MOCS2B is the catalytic subunit of molybdopterin synthase, an enzyme of molybdenum cofactor biosynthesis. The site addressed here spans several strands, the start of a helix and neighbouring loops, and mixes aromatic and other nonpolar side chains with charged ones.

Target sequence: MAAQAAQTDGDDLDLCRVQSEPLSHDEAVAFVTSGDCGAISTFLGTTRNNFDGRPVRTLMYEAYAPMAESKMREILREARRAYGIKKACALHRVGEVKIGEASVVLAFASPHRKDALNACAWAIDELKRVVPVWKQEVYADEGADWKANKEWDPAGLAREIRAPPAA

Starting binder, a helical miniprotein of 86 residues: SKEKEEKKKEQAEMLKEIRKVFAKLPDVDANKNDKSKVPEFEKQLKKVIKEIEKLEKKFKDKNVKEVMHQLKIFAEAMLELVKKRR

Folding the sequences together gives this model.
Amino acid sequence: MAAQAAQTDGDDLDLCRVQSEPLSHDEAVAFVTSGDCGAISTFLGTTRNNFDGRPVRTLMYEAYAPMAESKMREILREARRAYGIKKACALHRVGEVKIGEASVVLAFASPHRKDALNACAWAIDELKRVVPVWKQEVYADEGADWKANKEWDPAGLAREIRAPPAA
Amino acid sequence: SKEKEEKKKEQAEMLKEIRKVFAKLPDVDANKNDKSKVPEFEKQLKKVIKEIEKLEKKFKDKNVKEVMHQLKIFAEAMLELVKKRR
């Protein structure tokens, strides 16, 4: 069987985009919806109104889109390989992400619910670890701090995506 | 205070500088099958890394300097990816 060709031909099975416009959960779900799947899992990362007790007014996100999208595609491909995911979506927002708005949307479709849920949990952790995203916490008192994700390793682009833990 | 005002100014300036750095980074994945592009990618990346080093020294705010340092490591990781294609 020529199963190896399917791994390299997965571009239409994944939707991966960094964008300045608000993210659409409905878009992500519509993309991954498939007749051969019985489950869709999703994750939304949303802006909280505080960090370390300090009131937050908004977050500003920046990413280097070509490599952020490349790393997100690697994550989605690995989810499809390791969990039997049929279609996957990762959207990340840049610019201002107001309180309650989503900075990241993930969606995974699979025949079975455990695969979809496990893939989603693994993918968000891996995304925070390897995708080059910086955020600025803009506080209610007009102070601001730029930060990377605490989990992010700047050298992670040179590293392979970590395989999910064995089931 | 004077420190708070300088920190706020550097935070805003950093946004502009990170965008300039992003505009100068080559899209190494778009051309990864063309090994003839590797020397030019290396040259471009080395130039950008030096520019980030200057920015890191320019800023006084500790958090901004840390982000610039992380951006340098990121650009160095891109250089490593390109070198592996040789």

The binder's first helix lies along target E62, Y64, Q136 and W146, the loop after it passes P66 and S70, and its third helix faces M67, W134, W146 and the stretch from W152 to A158. All structures and changes in binding described here come from computation, not from measurement. Each mutant adds one substitution to the current lead, the best design so far, and is compared with it.

What happens when V67→F puts an aromatic ring on the binder's third helix?

Prediction: The mutant comes out ahead and becomes the current lead. Valine rests against target W146 alone, whereas phenylalanine reaches both W146 and W134. A broad, flat ring suits tryptophan surfaces, and the extra packing probably outweighs the loss of a contact between binder Q11 and target A144.

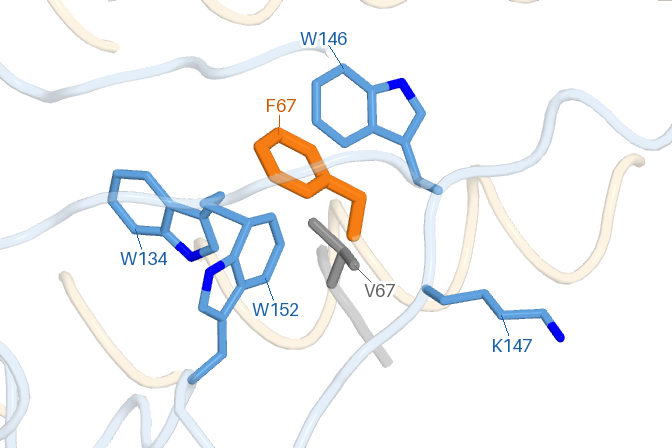
V67→F beside target W134, W146 and W152, with the old side chain in gray, the new one in orange and target residues in blue. Dashes in these pictures mark polar contacts in a single prediction; the description keeps to bonds found in a majority of the models.

How does F22→V, in the binder's first helix, affect binding?

Prediction: Computed binding is greatly reduced. F22 lies against target A63, Y64 and W134, while valine only grazes A63 and Y64. Some packing appears elsewhere, but binder Q11 loses its hydrogen bond to target Q136, and binder L25 its backbone hydrogen bond to Y64. The ring may therefore help seat the surrounding structure.

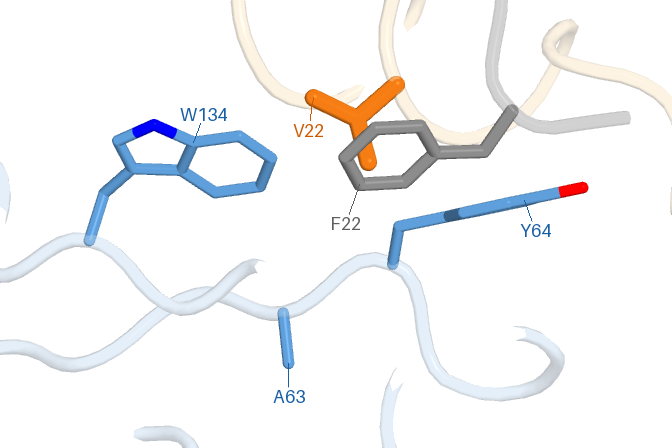
F22→V with target A63, Y64 and W134.

What about E66→L, which makes a position in the third helix nonpolar?

Prediction: The calculation disfavors it. Neither side chain touches the target consistently, so contacts do not explain the result. One possibility is that a charged residue is better suited to solvent exposure here.

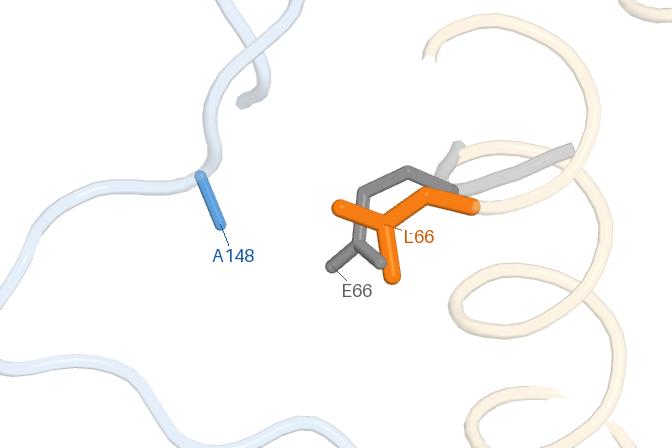
E66→L with target A148.

How does the first helix respond to Q11→L?

Prediction: This substitution is expected to reduce affinity. Glutamine forms a hydrogen bond with target Q136; leucine cannot, and settles against W146 instead. The added nonpolar contact apparently does not repay the lost polar one.

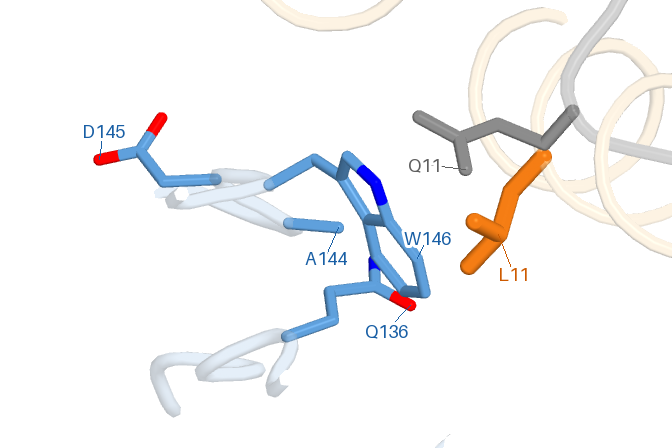
Q11→L with target Q136, A144, D145 and W146.

What does F22→L do, with leucine's longer reach than valine?

Prediction: The mutant falls far behind in the calculation. Leucine keeps the contact with target Y64 but gives up A63 and W134. Being nonpolar seems insufficient here, and the size and flat shape of phenylalanine probably matter too.

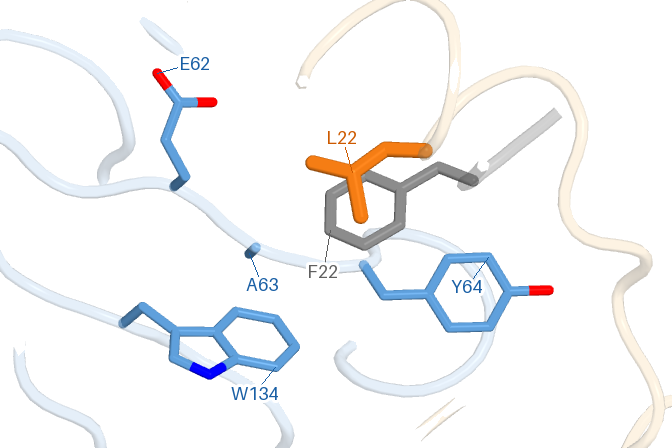
F22→L with target E62, A63, Y64 and W134.

What follows from M78→P, toward the end of the third helix?

Prediction: It is strongly disfavored, and the calculation finds no reliable placement for the binder. In the current lead, M78 nestles against target M67 and A158. Proline lacks both that reach and the backbone NH a helix needs, so the cause could be a distorted helix as well as lost packing.

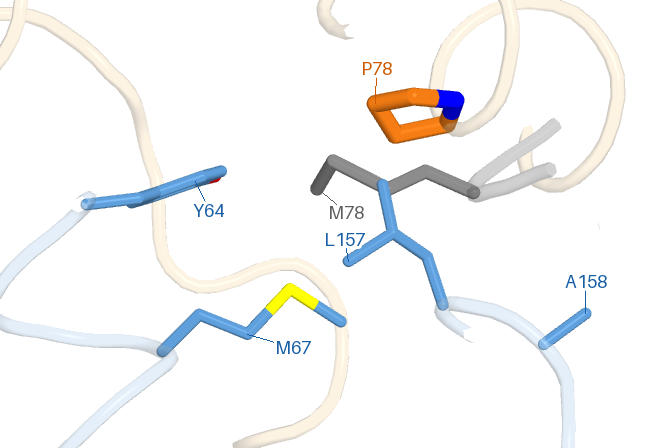
M78→P with target Y64, M67, L157 and A158.

Where does F67→L, from aromatic to aliphatic, leave the binder?

Prediction: It comes out behind in the prediction. Leucine touches the same target residues as phenylalanine, W134 and W146, so a change of partners is not the explanation. The ring likely covers the tryptophans more fully.

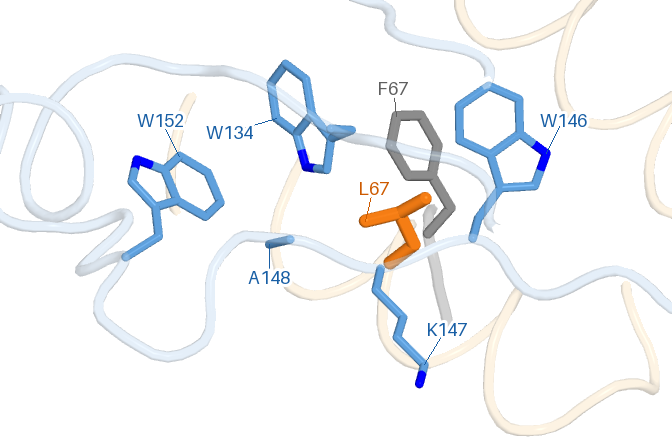
F67→L with target W134, W146 and W152.

And F67→S, which places a small polar group there?

Prediction: Affinity is expected to drop sharply. Serine makes a hydrogen bond to target W146, but the packing against both tryptophans disappears, as does the contact of binder A77 with target A155. Together with valine and leucine, this suggests that broad nonpolar coverage counts for more here than a hydrogen bond.

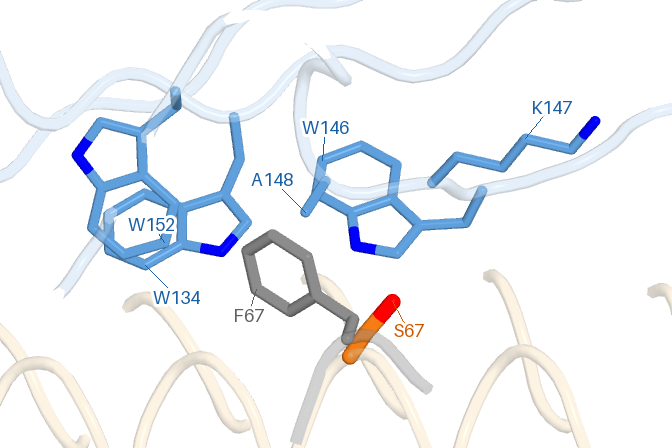
F67→S with target W134, W146 and W152.

What is the effect of F74→H, an exchange of rings in the third helix?

Prediction: Modelled binding is greatly reduced, and the binder's position on the target becomes uncertain. F74 sits among target Y64, M67, P132, W134 and L157, a largely nonpolar pocket. Histidine is smaller, and its nitrogens would probably find few partners there, although no dependable model shows its contacts.

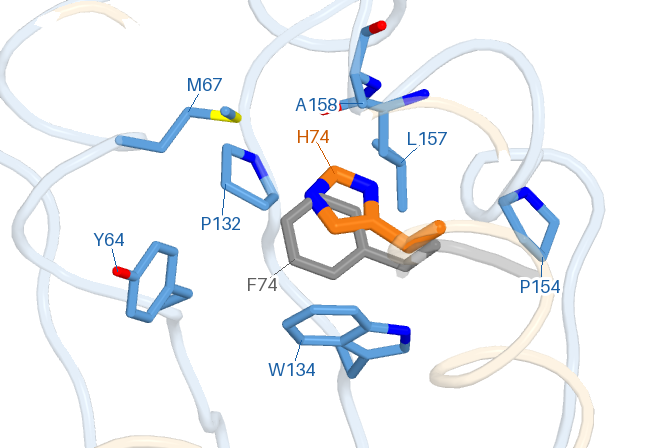
F74→H laid onto the current lead's pose, with target Y64, M67, P132, W134 and L157.

How does I73→E fare one position earlier?

Prediction: The mutant is disfavored by the calculation. Isoleucine leans on target P154 and A155, and glutamate retains only P154. Binder A77 also loses A155, while binder Q11 picks up packing on W146. A carboxylate is plausibly a poor match for this nonpolar stretch of loop.

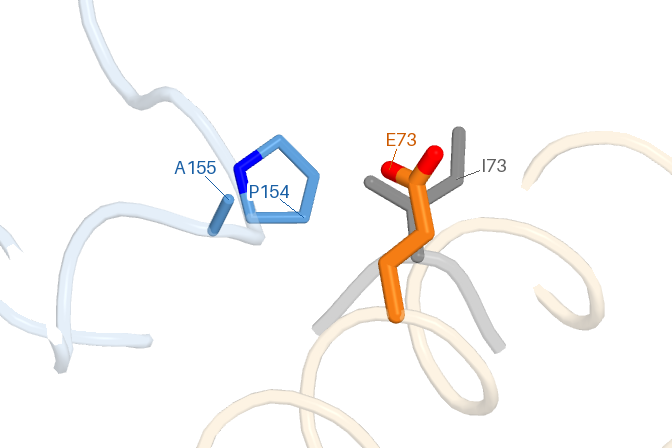
I73→E with target P154 and A155.

What comes of K4→Q, near the binder's N terminus?

Prediction: Predicted binding is essentially unchanged, and the substitution is not kept. Lysine lies against target E142, whereas glutamine merely brushes D141 and E142. Although a positive charge suits these acidic neighbours, this peripheral contact seems to contribute little.

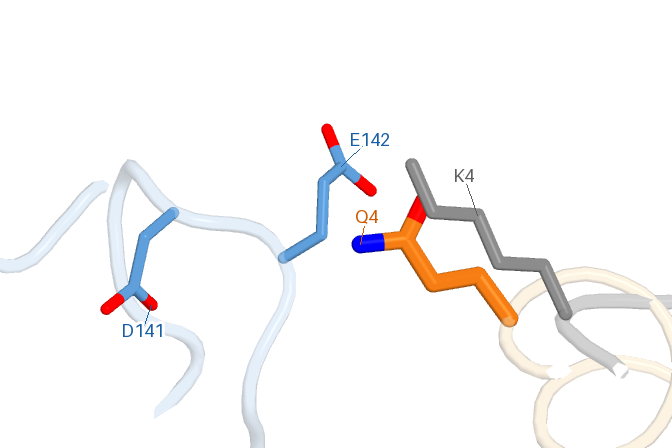
K4→Q with target D141 and E142.

What does L71→Y bring to the third helix?

Prediction: It comes out far behind in the prediction. Both residues press against target W134, so the contacts alone do not account for the loss. Tyrosine's bulk or its hydroxyl may be hard to accommodate between the helix and the target. Facing a tryptophan does not by itself call for an aromatic residue.

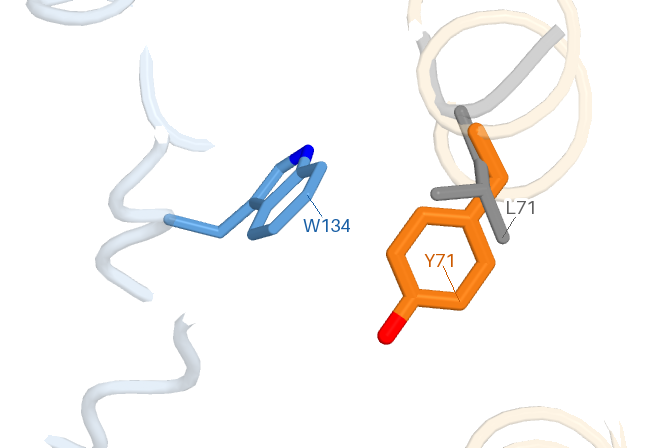
L71→Y with target W134.

How does Q11→E, which keeps the shape but adds a charge, compare?

Prediction: It is expected to enhance affinity, and this mutant, which also carries F67, becomes the current lead. Glutamate preserves the hydrogen bond to target Q136 and adds one to W146, while binder A77 shifts from target A155 to P154. Both carboxylate oxygens can accept hydrogen bonds, which suits a glutamine amide and a tryptophan NH. Leucine could bond to neither, so polar pairing is the likely advantage.

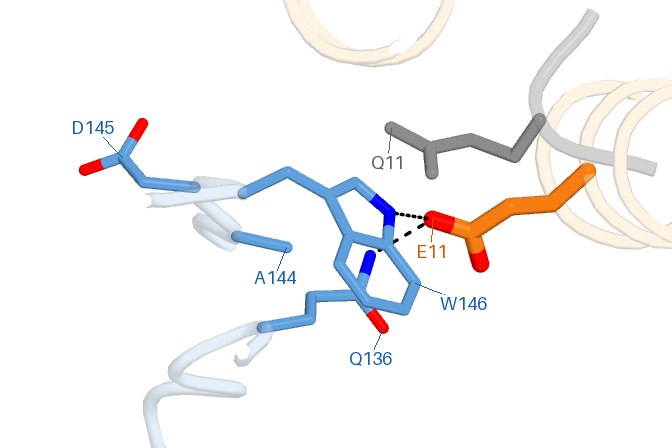
Q11→E with target Q136, A144, D145 and W146.

What happens with V64→N, early in the third helix?

Prediction: Computed binding stays about the same, and the current lead keeps its valine. Neither residue has a lasting contact with the target, which fits the lack of effect.

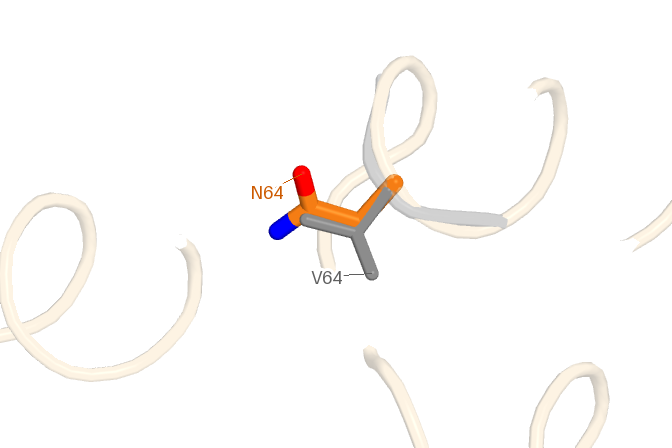
V64→N, with no target residue close enough to be drawn.

What does F22→Q do, with an amide in place of the ring?

Prediction: The calculation strongly disfavors it. Glutamine still touches target Y64 and forms a hydrogen bond to the backbone of A63, but no longer packs against A63 or W134. A salt bridge between binder D29 and target K71 is also lost. Valine, leucine and glutamine all miss W134, suggesting that phenylalanine's value lies in spanning the whole patch.

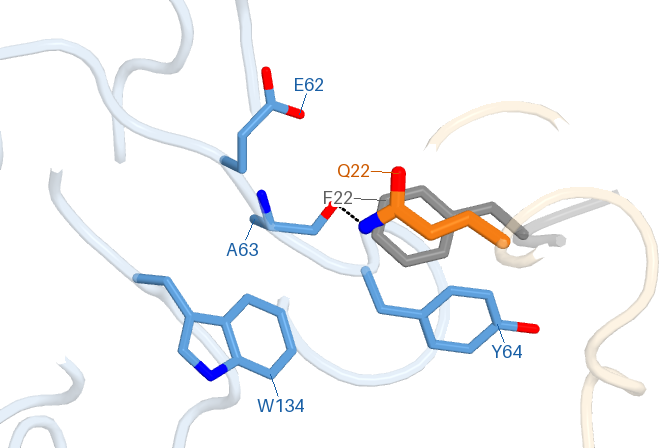
F22→Q with target E62, A63, Y64 and W134.

The best design overall carries V67→F and Q11→E. It comes out far ahead of the starting binder in the prediction, and its interface is modelled with confidence.

Final sequence: SKEKEEKKKEEAEMLKEIRKVFAKLPDVDANKNDKSKVPEFEKQLKKVIKEIEKLEKKFKDKNVKEFMHQLKIFAEAMLELVKKRR

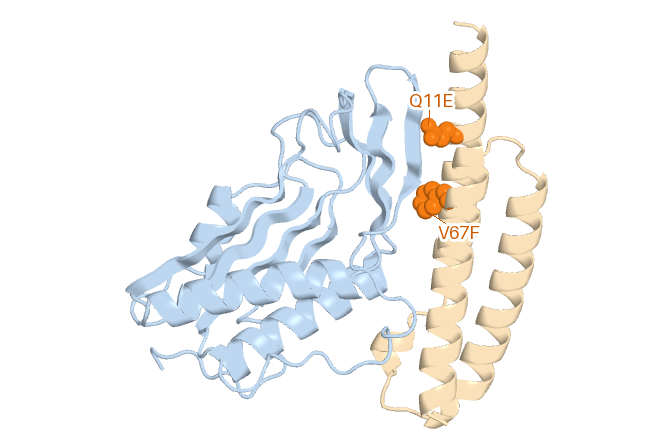
The final complex, with the target in pale blue, the binder in pale orange and the side chains that differ from the start as orange spheres.

For this target, the predictions favor a nonpolar core built on phenylalanines. Binder F22 spans target A63, Y64 and W134, F67 covers W134 and W146, and F74 fills the pocket around Y64, M67, P132 and W134. Around them, leucine is preferred to tyrosine at binder position 71, isoleucine to glutamate at 73, and methionine to proline at 78.

Beside this core, the predictions favor a hydrogen bond acceptor at binder position 11, with glutamate the best of those tried, pairing with target Q136 and W146. The final model also has backbone hydrogen bonds from binder L25 and P26 to target Y64, and salt bridges from binder R19, D29 and K32 to target E62, K71 and E74, respectively, though none of these binder positions is varied. Binder positions 4 and 64 tolerate the polar replacements tried.

The calculations argue against smaller or more polar residues in place of the core phenylalanines, even when a hydrogen bond is gained. They also disfavor proline within the third helix, extra bulk at position 71, and leucine in place of the polar residues at 11 and 66.